# Designing a minibinder against RimM

The target is the ribosome maturation factor RimM from Neisseriaceae.

Target sequence: MSDTQNWVGMGYIKGAFGVKGWVKVQASTEYADSLLDYPTWRLVKGKDVQIAEVEFGKVAGDELQVKFTHINDRDAAALMRGYTIEVSRDEFAETEEDEFYWADLVGMQVVNRENIALGEVAKLMETGAHDVLIVCGEHGEKLIPFVSHFVDDVNKETRVITVDWGLDY

Starting binder sequence: GFNFSEEELEEIIEFFMEMFEIIRRYRKEIAKWLIRNRGSDDPEEYRYMRELYEYLKELHKEMIKMYQEAVRMLMEVRNQ

A model of the two together, with the target as the first chain:
């Protein structure tokens, strides 16, 4: 049962982007970056309602490019055109984090939500409460807390860490 | 800057981590409110909330810069 007080409209899907299952999203223009803070979206089109998990997102001007976990080709992505996007007021539920060895993280590429490469993990540092990724690249040294607040995904197969981190930080 | 001890820097870094969570939580709630109230009959309240959202976004960015400086200082203290 859907309660409109528990769900907030935050944009709509414009259509497919590319051939690998990405979609173009028009978020509320003032707050596009905040939509990627919600890993689970409720997608609504008429009577059709589905829950989707966001795997990746990129900011492209005033729109977003988004990859859902279950949509992997252009035909499937094209069917998503016209869905409105809602997020739950209860989105602050805690999630379990995976364990990562420092040796596995060193040398991984770090990219932000705008698909800008921030560099490679040169080393890690412990601060007592959390680890810090020391990322070195063409844009200088970035000292990124290794916590879910800032780290969206760690892909051991592609050796890419995706972070919520601005280039000018 | 000043000569902070290792323990003081660790406390400063923890403070920033706590503030990041608080700022993110408020920004999310304000963003939800702004989307829900787009086209509101109370344009002064809407403008206030929009300005608050942008203020918190800038504050978060400045605190991230300060966080990084605190981490750099901790690295330097530990290397001495």
């Amino acid at each position: 049962m859907s309660d409109t007080q528990n769900w907030v409209g935050m944009g709509y899907i414009k259509g497919a982007f590319g051939v690998k299952g990405w979609v173009k999203v028009q978020a509320s223009t003032e707050y596009a970056d905040s939509l990627l803070d919600y890993p689970t979206w409720r997608l609504v089109k008429g009577k059709d309602v589905q829950i989707a998990e966001v795997e990746f997102g990129k900011v492209a001007g005033d729109e977003l490019q988004v990859k859902f976990t279950h949509i992997n080709d252009r035909d499937a992505a094209a069917l998503m055109r016209g869905y409105t996007i809602e997020v739950s007021r209860d989105e602050f539920a805690e999630t379990e984090e995976d364990e990562f060895y420092w040796a596995d993280l060193v040398g991984m590429q770090v990219v932000n939500r705008e698909n800008i490469a921030l560099g490679e993990v040169a080393k890690l540092m412990e601060t007592g409460a959390h680890d810090v990724l020391i990322v070195c690249g063409e844009h200088g040294e970035k000292l990124i807390p290794f916590v879910s607040h800032f780290v969206d995904d760690v892909n051991k197969e592609t050796r890419v860490i995706t972070v919520d981190w601005g280039l000018d930080y | 800057g000043f000569n902070f001890s290792e323990e003081e820097l660790e406390e400063i870094i923890e403070f920033f981590m706590e503030m990041f969570e608080i700022i993110r939580r408020y920004r999310k709630e304000i963003a939800k409110w702004l989307i829900r109230n787009r086209g509101s009959d109370d344009p002064e309240e809407y403008r206030y909330m929009r300005e608050l959202y942008e203020y918190l976004k800038e504050l978060h960015k400045e605190m991230i810069k300060m966080y990084q400086e605190a981490v750099r200082m901790l690295m330097e203290v530990r290397n001495q």

All structures and binding outcomes here are computed predictions, and none comes from an experiment.

1. The first variant makes the binder edits M17A, Q68F and R72K, and its predicted affinity is much lower than the starting design's. Originally, M17 lies against target H130, P145 and V147, while Q68 and R72 hydrogen-bond to the target backbone at L143 and E141. Alanine gives up most of methionine's bulk, and phenylalanine cannot form glutamine's bond. Either could matter, but the variant cannot be placed reliably. The starting design remains the incumbent, the best so far.

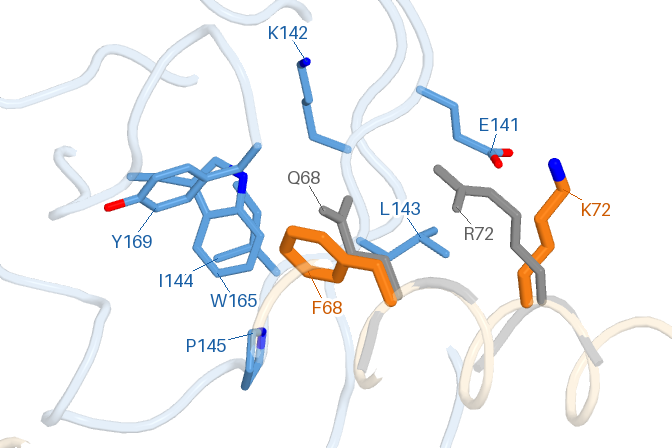
Q68F and R72K overlaid on the earlier pose near target E141, L143 and W165, with old side chains gray, new ones orange and target residues blue. These views use one predicted model apiece and draw its polar contacts as dashes; the text goes by what most predictions agree on, which may be fewer bonds.

2. With E10H, Y46M and Y67I, predicted affinity falls far below the incumbent's. Binder Y46 had hydrogen-bonded to target E30, and Y67 had bonded to target H130 while resting on P145. Both replacements remove a hydroxyl and a ring, a plausible cost, though the model gives no dependable complex in which to check it.

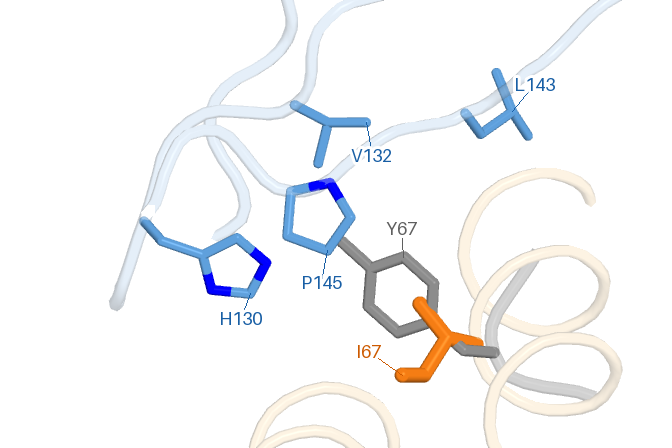
Y67I overlaid on the earlier pose, beside target H130, V132, L143 and P145.

3. Next come K28P, E29K and R38F. Predicted affinity is higher, and this variant becomes the incumbent. Binder R38, in the loop between the helices, had hydrogen-bonded to target S28; F38 instead meets the target's aromatic W22 and F56. P28 gives up lysine's contacts with target D37, Y38 and F92, and K29 makes no lasting contact. The binder also repositions, bringing its A31, K32 and I35 against target P39, D37 and L36, respectively. New nonpolar contact may explain the gain, but no edit is isolated.

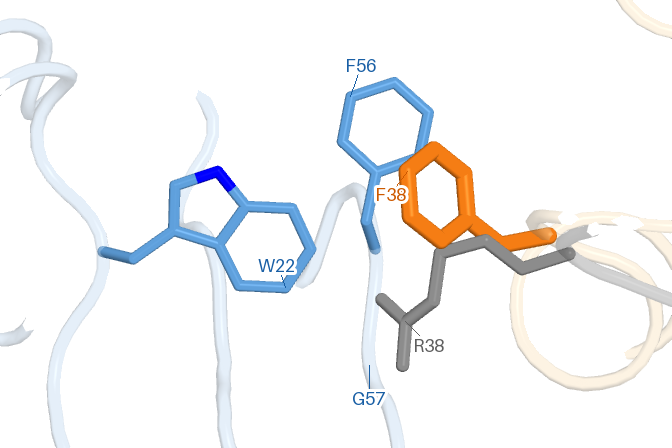
R38F near target W22, F56 and G57, with the old binder overlaid on the new pose.

4. E14W, K32H and Y67L give a much lower predicted affinity. Binder W14 gains contact with target A129, but H32 loses the salt bridge that lysine made to target D37, as suits a side chain that is mostly uncharged. L67 still touches target P145 but cannot hydrogen-bond to H130. The added nonpolar contact apparently fails to repay these polar losses.

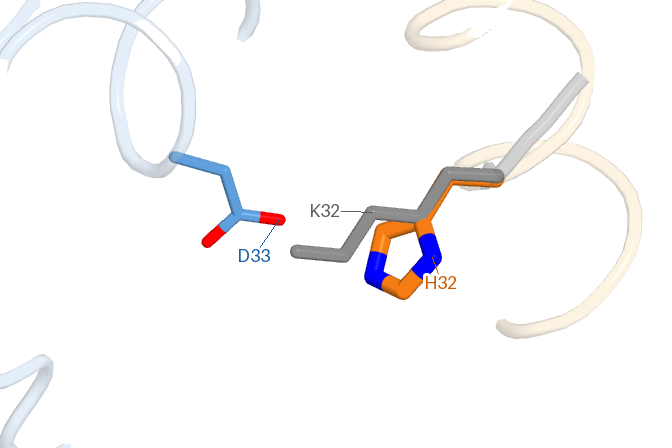
K32H near target D33, with the old binder overlaid on the new pose.

5. The combination F38D, K65I and L74V leaves predicted affinity essentially unchanged, so the incumbent stays. Binder V74 keeps leucine's contact with target M125, and position 65 had little contact to lose. D38 abandons target W22 and F56, and contacts from binder A31, K32 and I35 disappear too. The contacts do not explain why this costs so little, which cautions against crediting F38 alone for variant 3.

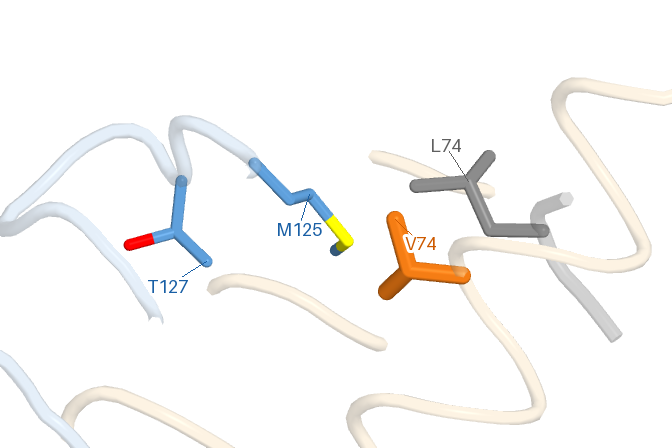
L74V beside target M125 and T127.

6. After F20Y, Y67D and R78Y, predicted affinity is far lower. In the incumbent, binder F20 sits against target H149 and F150, Y67 engages H130 and P145, and R78 bonds to the backbone of E126. Aspartate is probably too short and polar to replace Y67, and the added hydroxyl at position 20 may fit poorly. With no trustworthy placement for the variant, both ideas remain inferences.

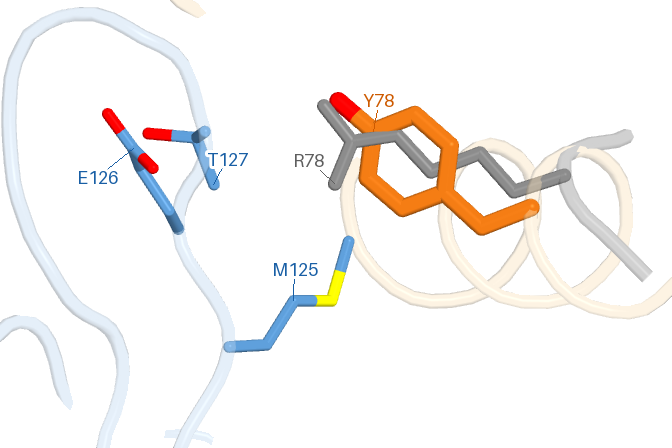
R78Y overlaid on the earlier pose, near target M125, E126 and T127.

7. Predicted affinity is lower for K61E, I64V and R72F. Binder K61 and R72 had formed salt bridges with target D168 and E141, and both bridges vanish, with E61 bringing a negative charge to an acidic region. V64 retains isoleucine's contacts with target F150, W165 and Y169. Lost charge pairing is the more visible explanation, although valine may also fill its site less well.

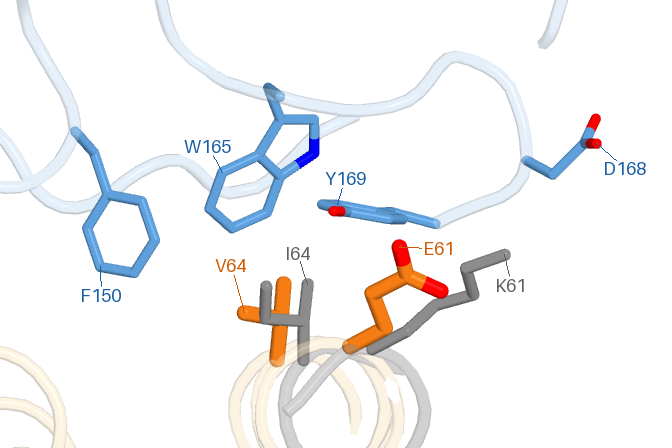
I64V and K61E among target F150, W165, D168 and Y169.

8. A variant carrying F20R, A31G and Y67D has much lower predicted affinity. It replaces the binder rings that meet target F150 and P145 with charged groups. Glycine also removes the methyl that touched target P39 and tends to destabilize helices. Any of these could contribute, and the binding arrangement is too uncertain to separate them.

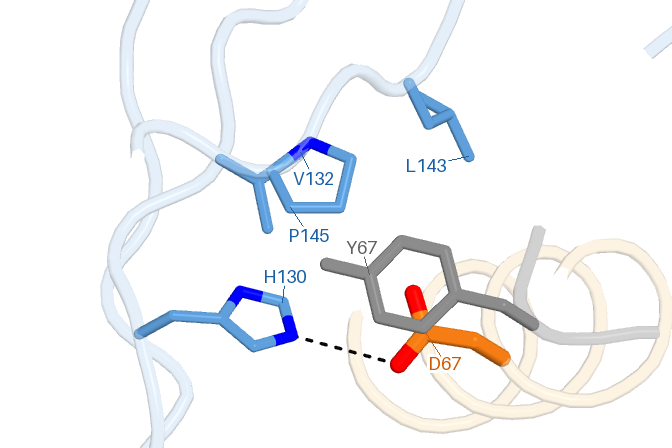
Y67D beside target H130, V132, L143 and P145.

9. E14V, I23Q and L74I lower the predicted affinity. Binder positions 14 and 23 had only grazed the target, and I74 still touches target M125. Elsewhere, binder H60 loses its hydrogen bond to target H149, and R78 loses contact with M125. Small adjustments along the helices may be responsible, since the edited residues' own contacts explain little.

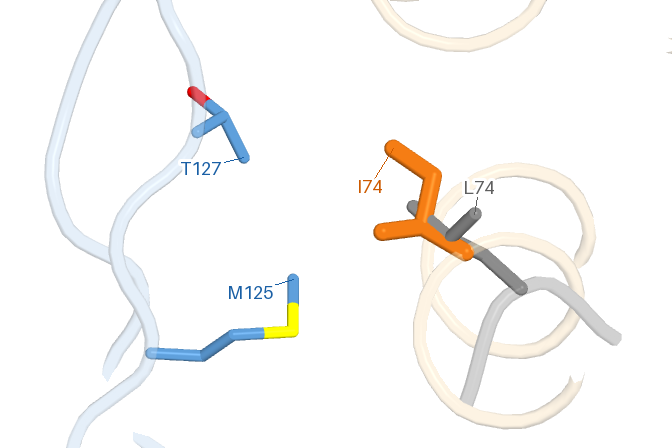
L74I beside target M125 and T127.

10. With R24P, K61R and M75D, predicted affinity is again lower than the incumbent's. Binder R61 preserves the salt bridge to target D168. M75 had touched target M125 and I134, whereas the shorter, charged D75 reaches only M125. P24 still meets target H149, but proline can distort a helix, and binder I35 loses target L36 and P39. Both a strained helix and a charge on a nonpolar surface are plausible costs.

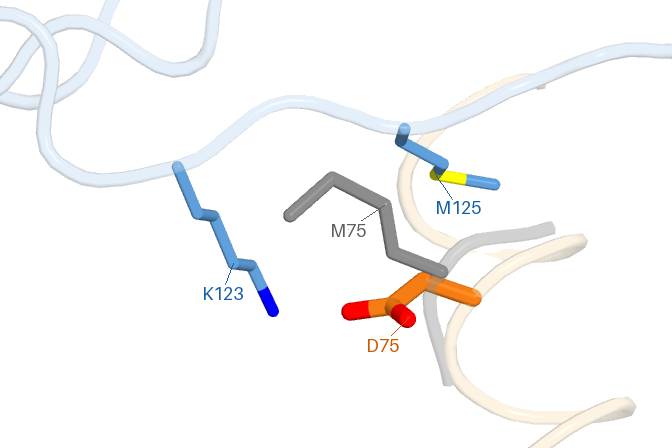
M75D near target K123 and M125, with the old binder overlaid on the new pose.

11. E10L, R24H and R27I yield a higher predicted affinity, and all are carried forward in a new incumbent. Binder L10 settles against target T127, which glutamate only brushed. H24 gives up arginine's contact with target E91 but adds a hydrogen bond to H149. I27 makes no persistent contact, and R27 had made little. The gain may come from either new interaction or from both.

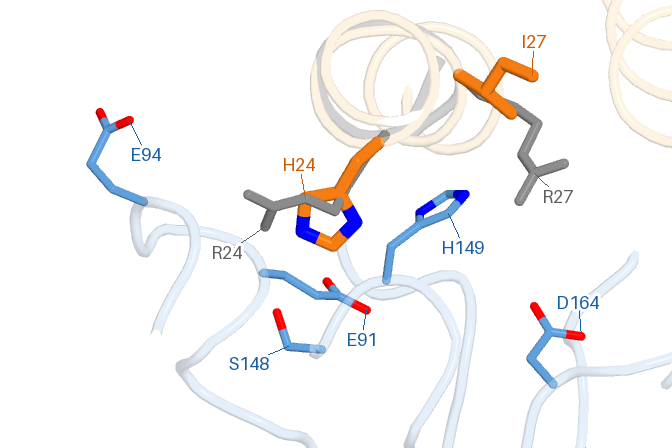
R24H and R27I near target E91, E94, S148, H149 and D164.

12. For L10R, E14D and I35V, predicted affinity is lower. Binder R10 only skims target T127, and D14 adds little. I35 had fitted against target L36, P39 and V54, but the smaller valine holds none of them, and neighboring binder contacts with target P39 and D37 also go. Variant 5 tolerated some similar losses, so the edit at position 10 may share responsibility.

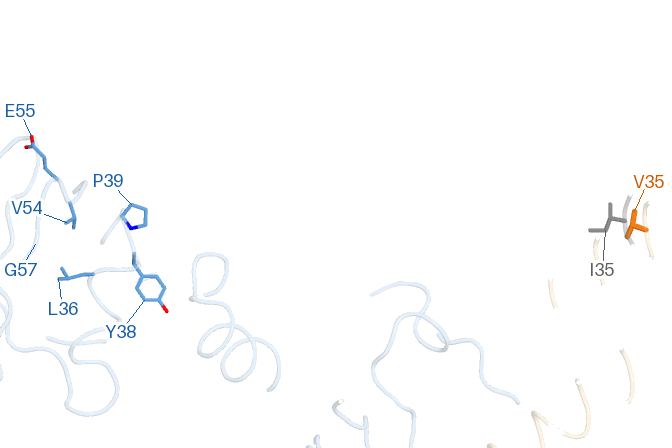
I35V near target L36, Y38, P39 and V54.

13. I13V, E21H and R78N make no appreciable difference to predicted affinity, and the incumbent is retained. Binder V13 picks up target T127 and H21 picks up target F92, while N78 loses arginine's hydrogen bond to the backbone of target E126. The gains may offset the loss, or all these peripheral contacts may matter little.

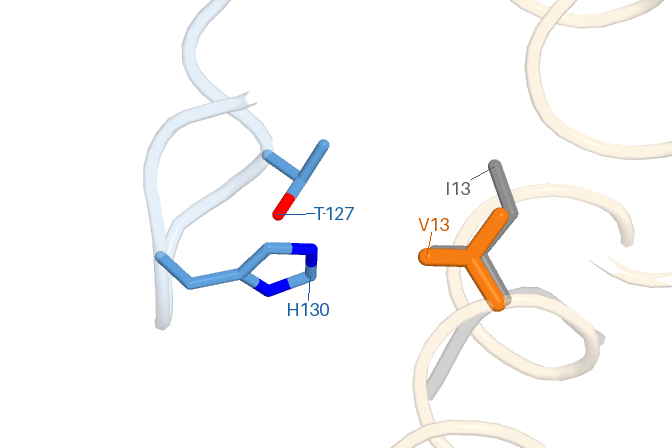
I13V beside target T127 and H130.

14. When F20Y, E21V and Y67W are combined, predicted affinity drops sharply. Binder W67 keeps the hydrogen bond to target H130 and extends to V132 and L143, while V21 stays out of contact. Y20 keeps target F150 but loses H149, as does the hydrogen bond from binder H60. Larger rings may disturb the fit around target H149; a wider reach at one position does not ensure a better interface.

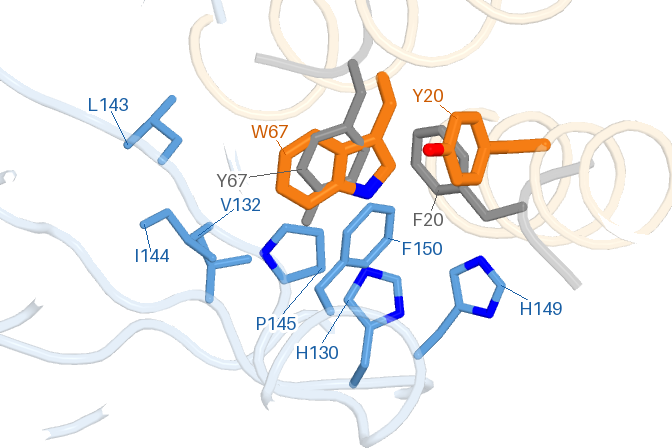
Y67W and F20Y with target H130, V132, L143, P145, H149 and F150.

15. The edits F38W, R50Q and R72Q bring a lower predicted affinity. Despite its size, binder W38 touches target F56 but no longer W22. Position 50 had been marginal. Neutral Q72 loses the salt bridge to target E141 and most contact with L143. Because variant 5 tolerated losing the ring at position 38, R72Q is the likelier cause, though it is not isolated.

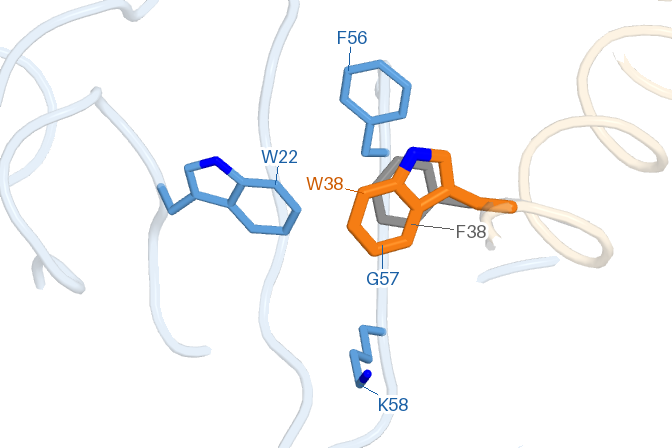
F38W near target W22, F56, G57 and K58.

16. Predicted affinity also comes out lower with M17R, I23L and R50K. The latter two are conservative edits at positions that scarcely meet the target. Binder R17 keeps target H130 but loses methionine's contacts with P145 and V147, suggesting that this nonpolar patch suits a flexible, uncharged side chain. Binder F38 also loses target W22.

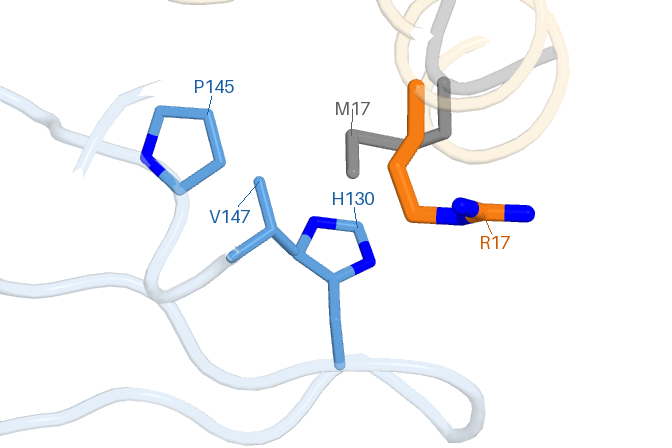
M17R beside target H130, P145 and V147.

17. M17E, F20Y and I64F together give far lower predicted affinity, with no reliable bound arrangement. Glutamate puts a charge where binder M17 met target P145 and V147. Binder F20 and I64 both touched target F150, so enlarging them together may crowd that site.

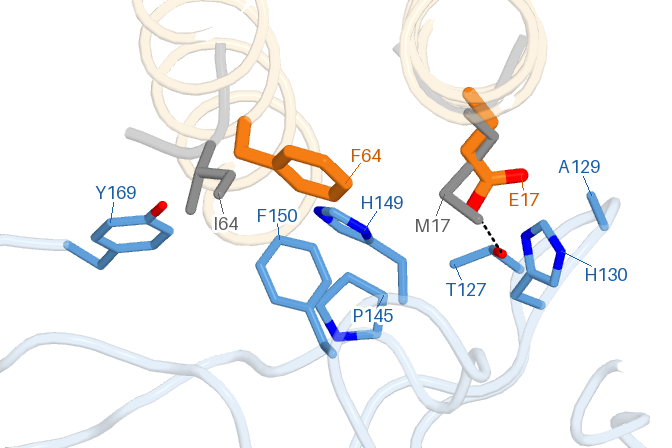
I64F and M17E near target H130, P145, H149, F150 and Y169.

18. With F20Y, R50I and Q68Y, predicted affinity is much lower, and the model cannot settle on a complex. Binder Q68 had bonded to the backbone of target L143 while lying against L143 and W165, a geometry that tyrosine is unlikely to reproduce. R50 had little contact. F20Y appears in every one of its trials alongside other edits, always with a large loss, so it is suspect without being proven responsible.

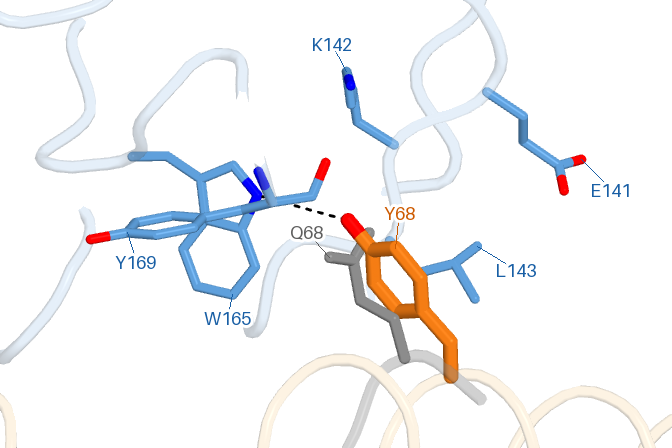
Q68Y near target E141, K142, L143, W165 and Y169.

The best design overall is variant 11, which carries E10L, R24H, R27I, K28P, E29K and R38F. Its predicted affinity is much higher than the starting design's, and its interface is modelled with confidence.

Final binder sequence: GFNFSEEELLEIIEFFMEMFEIIHRYIPKIAKWLIRNFGSDDPEEYRYMRELYEYLKELHKEMIKMYQEAVRMLMEVRNQ

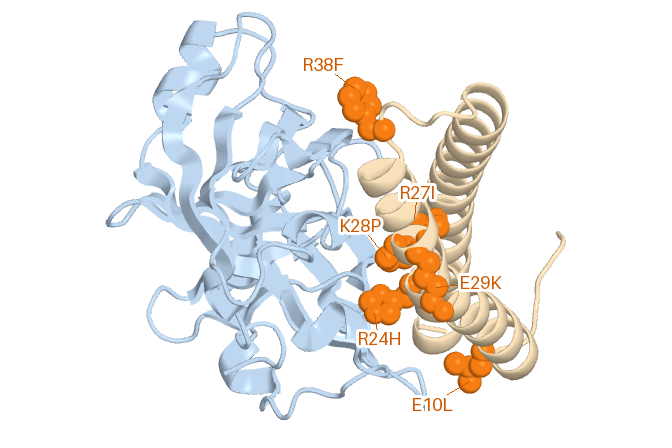
The final complex, with the target pale blue, the binder pale orange and side chains that differ from the start as orange spheres.

Because edits always came in groups, what this target wants is inferred from recurring patterns. The predictions favor a closely fitted, largely nonpolar center: binder M17 against target P145 and V147, F20 against H149 and F150, I64 among F150, W165 and Y169, and M75 against M125 and I134. Binder Y67 offers both a ring for target P145 and a hydrogen bond to H130, and every variant replacing it has much lower predicted affinity.

Around that center, the predictions favor well-placed polar groups: binder H24 and H60 at target H149, Q68 at the backbone of L143, and R72 paired with E141. Positive side chains at binder positions 32, 36 and 61 suit the acidic surface near target D37 and D168. At the edges, binder L10 on target T127 and I35 on L36, P39 and V54 add nonpolar contact. Binder F38 fits target W22 and F56, but positions 38, 74 and 78 appear more forgiving.

The predictions argue against charges at binder positions 17, 20, 67 and 75, larger rings at 20 and 67, aromatic replacements at 64 and 68, and the loss of arginine at 72. In the center, they favor the existing size and bonding pattern over added bulk.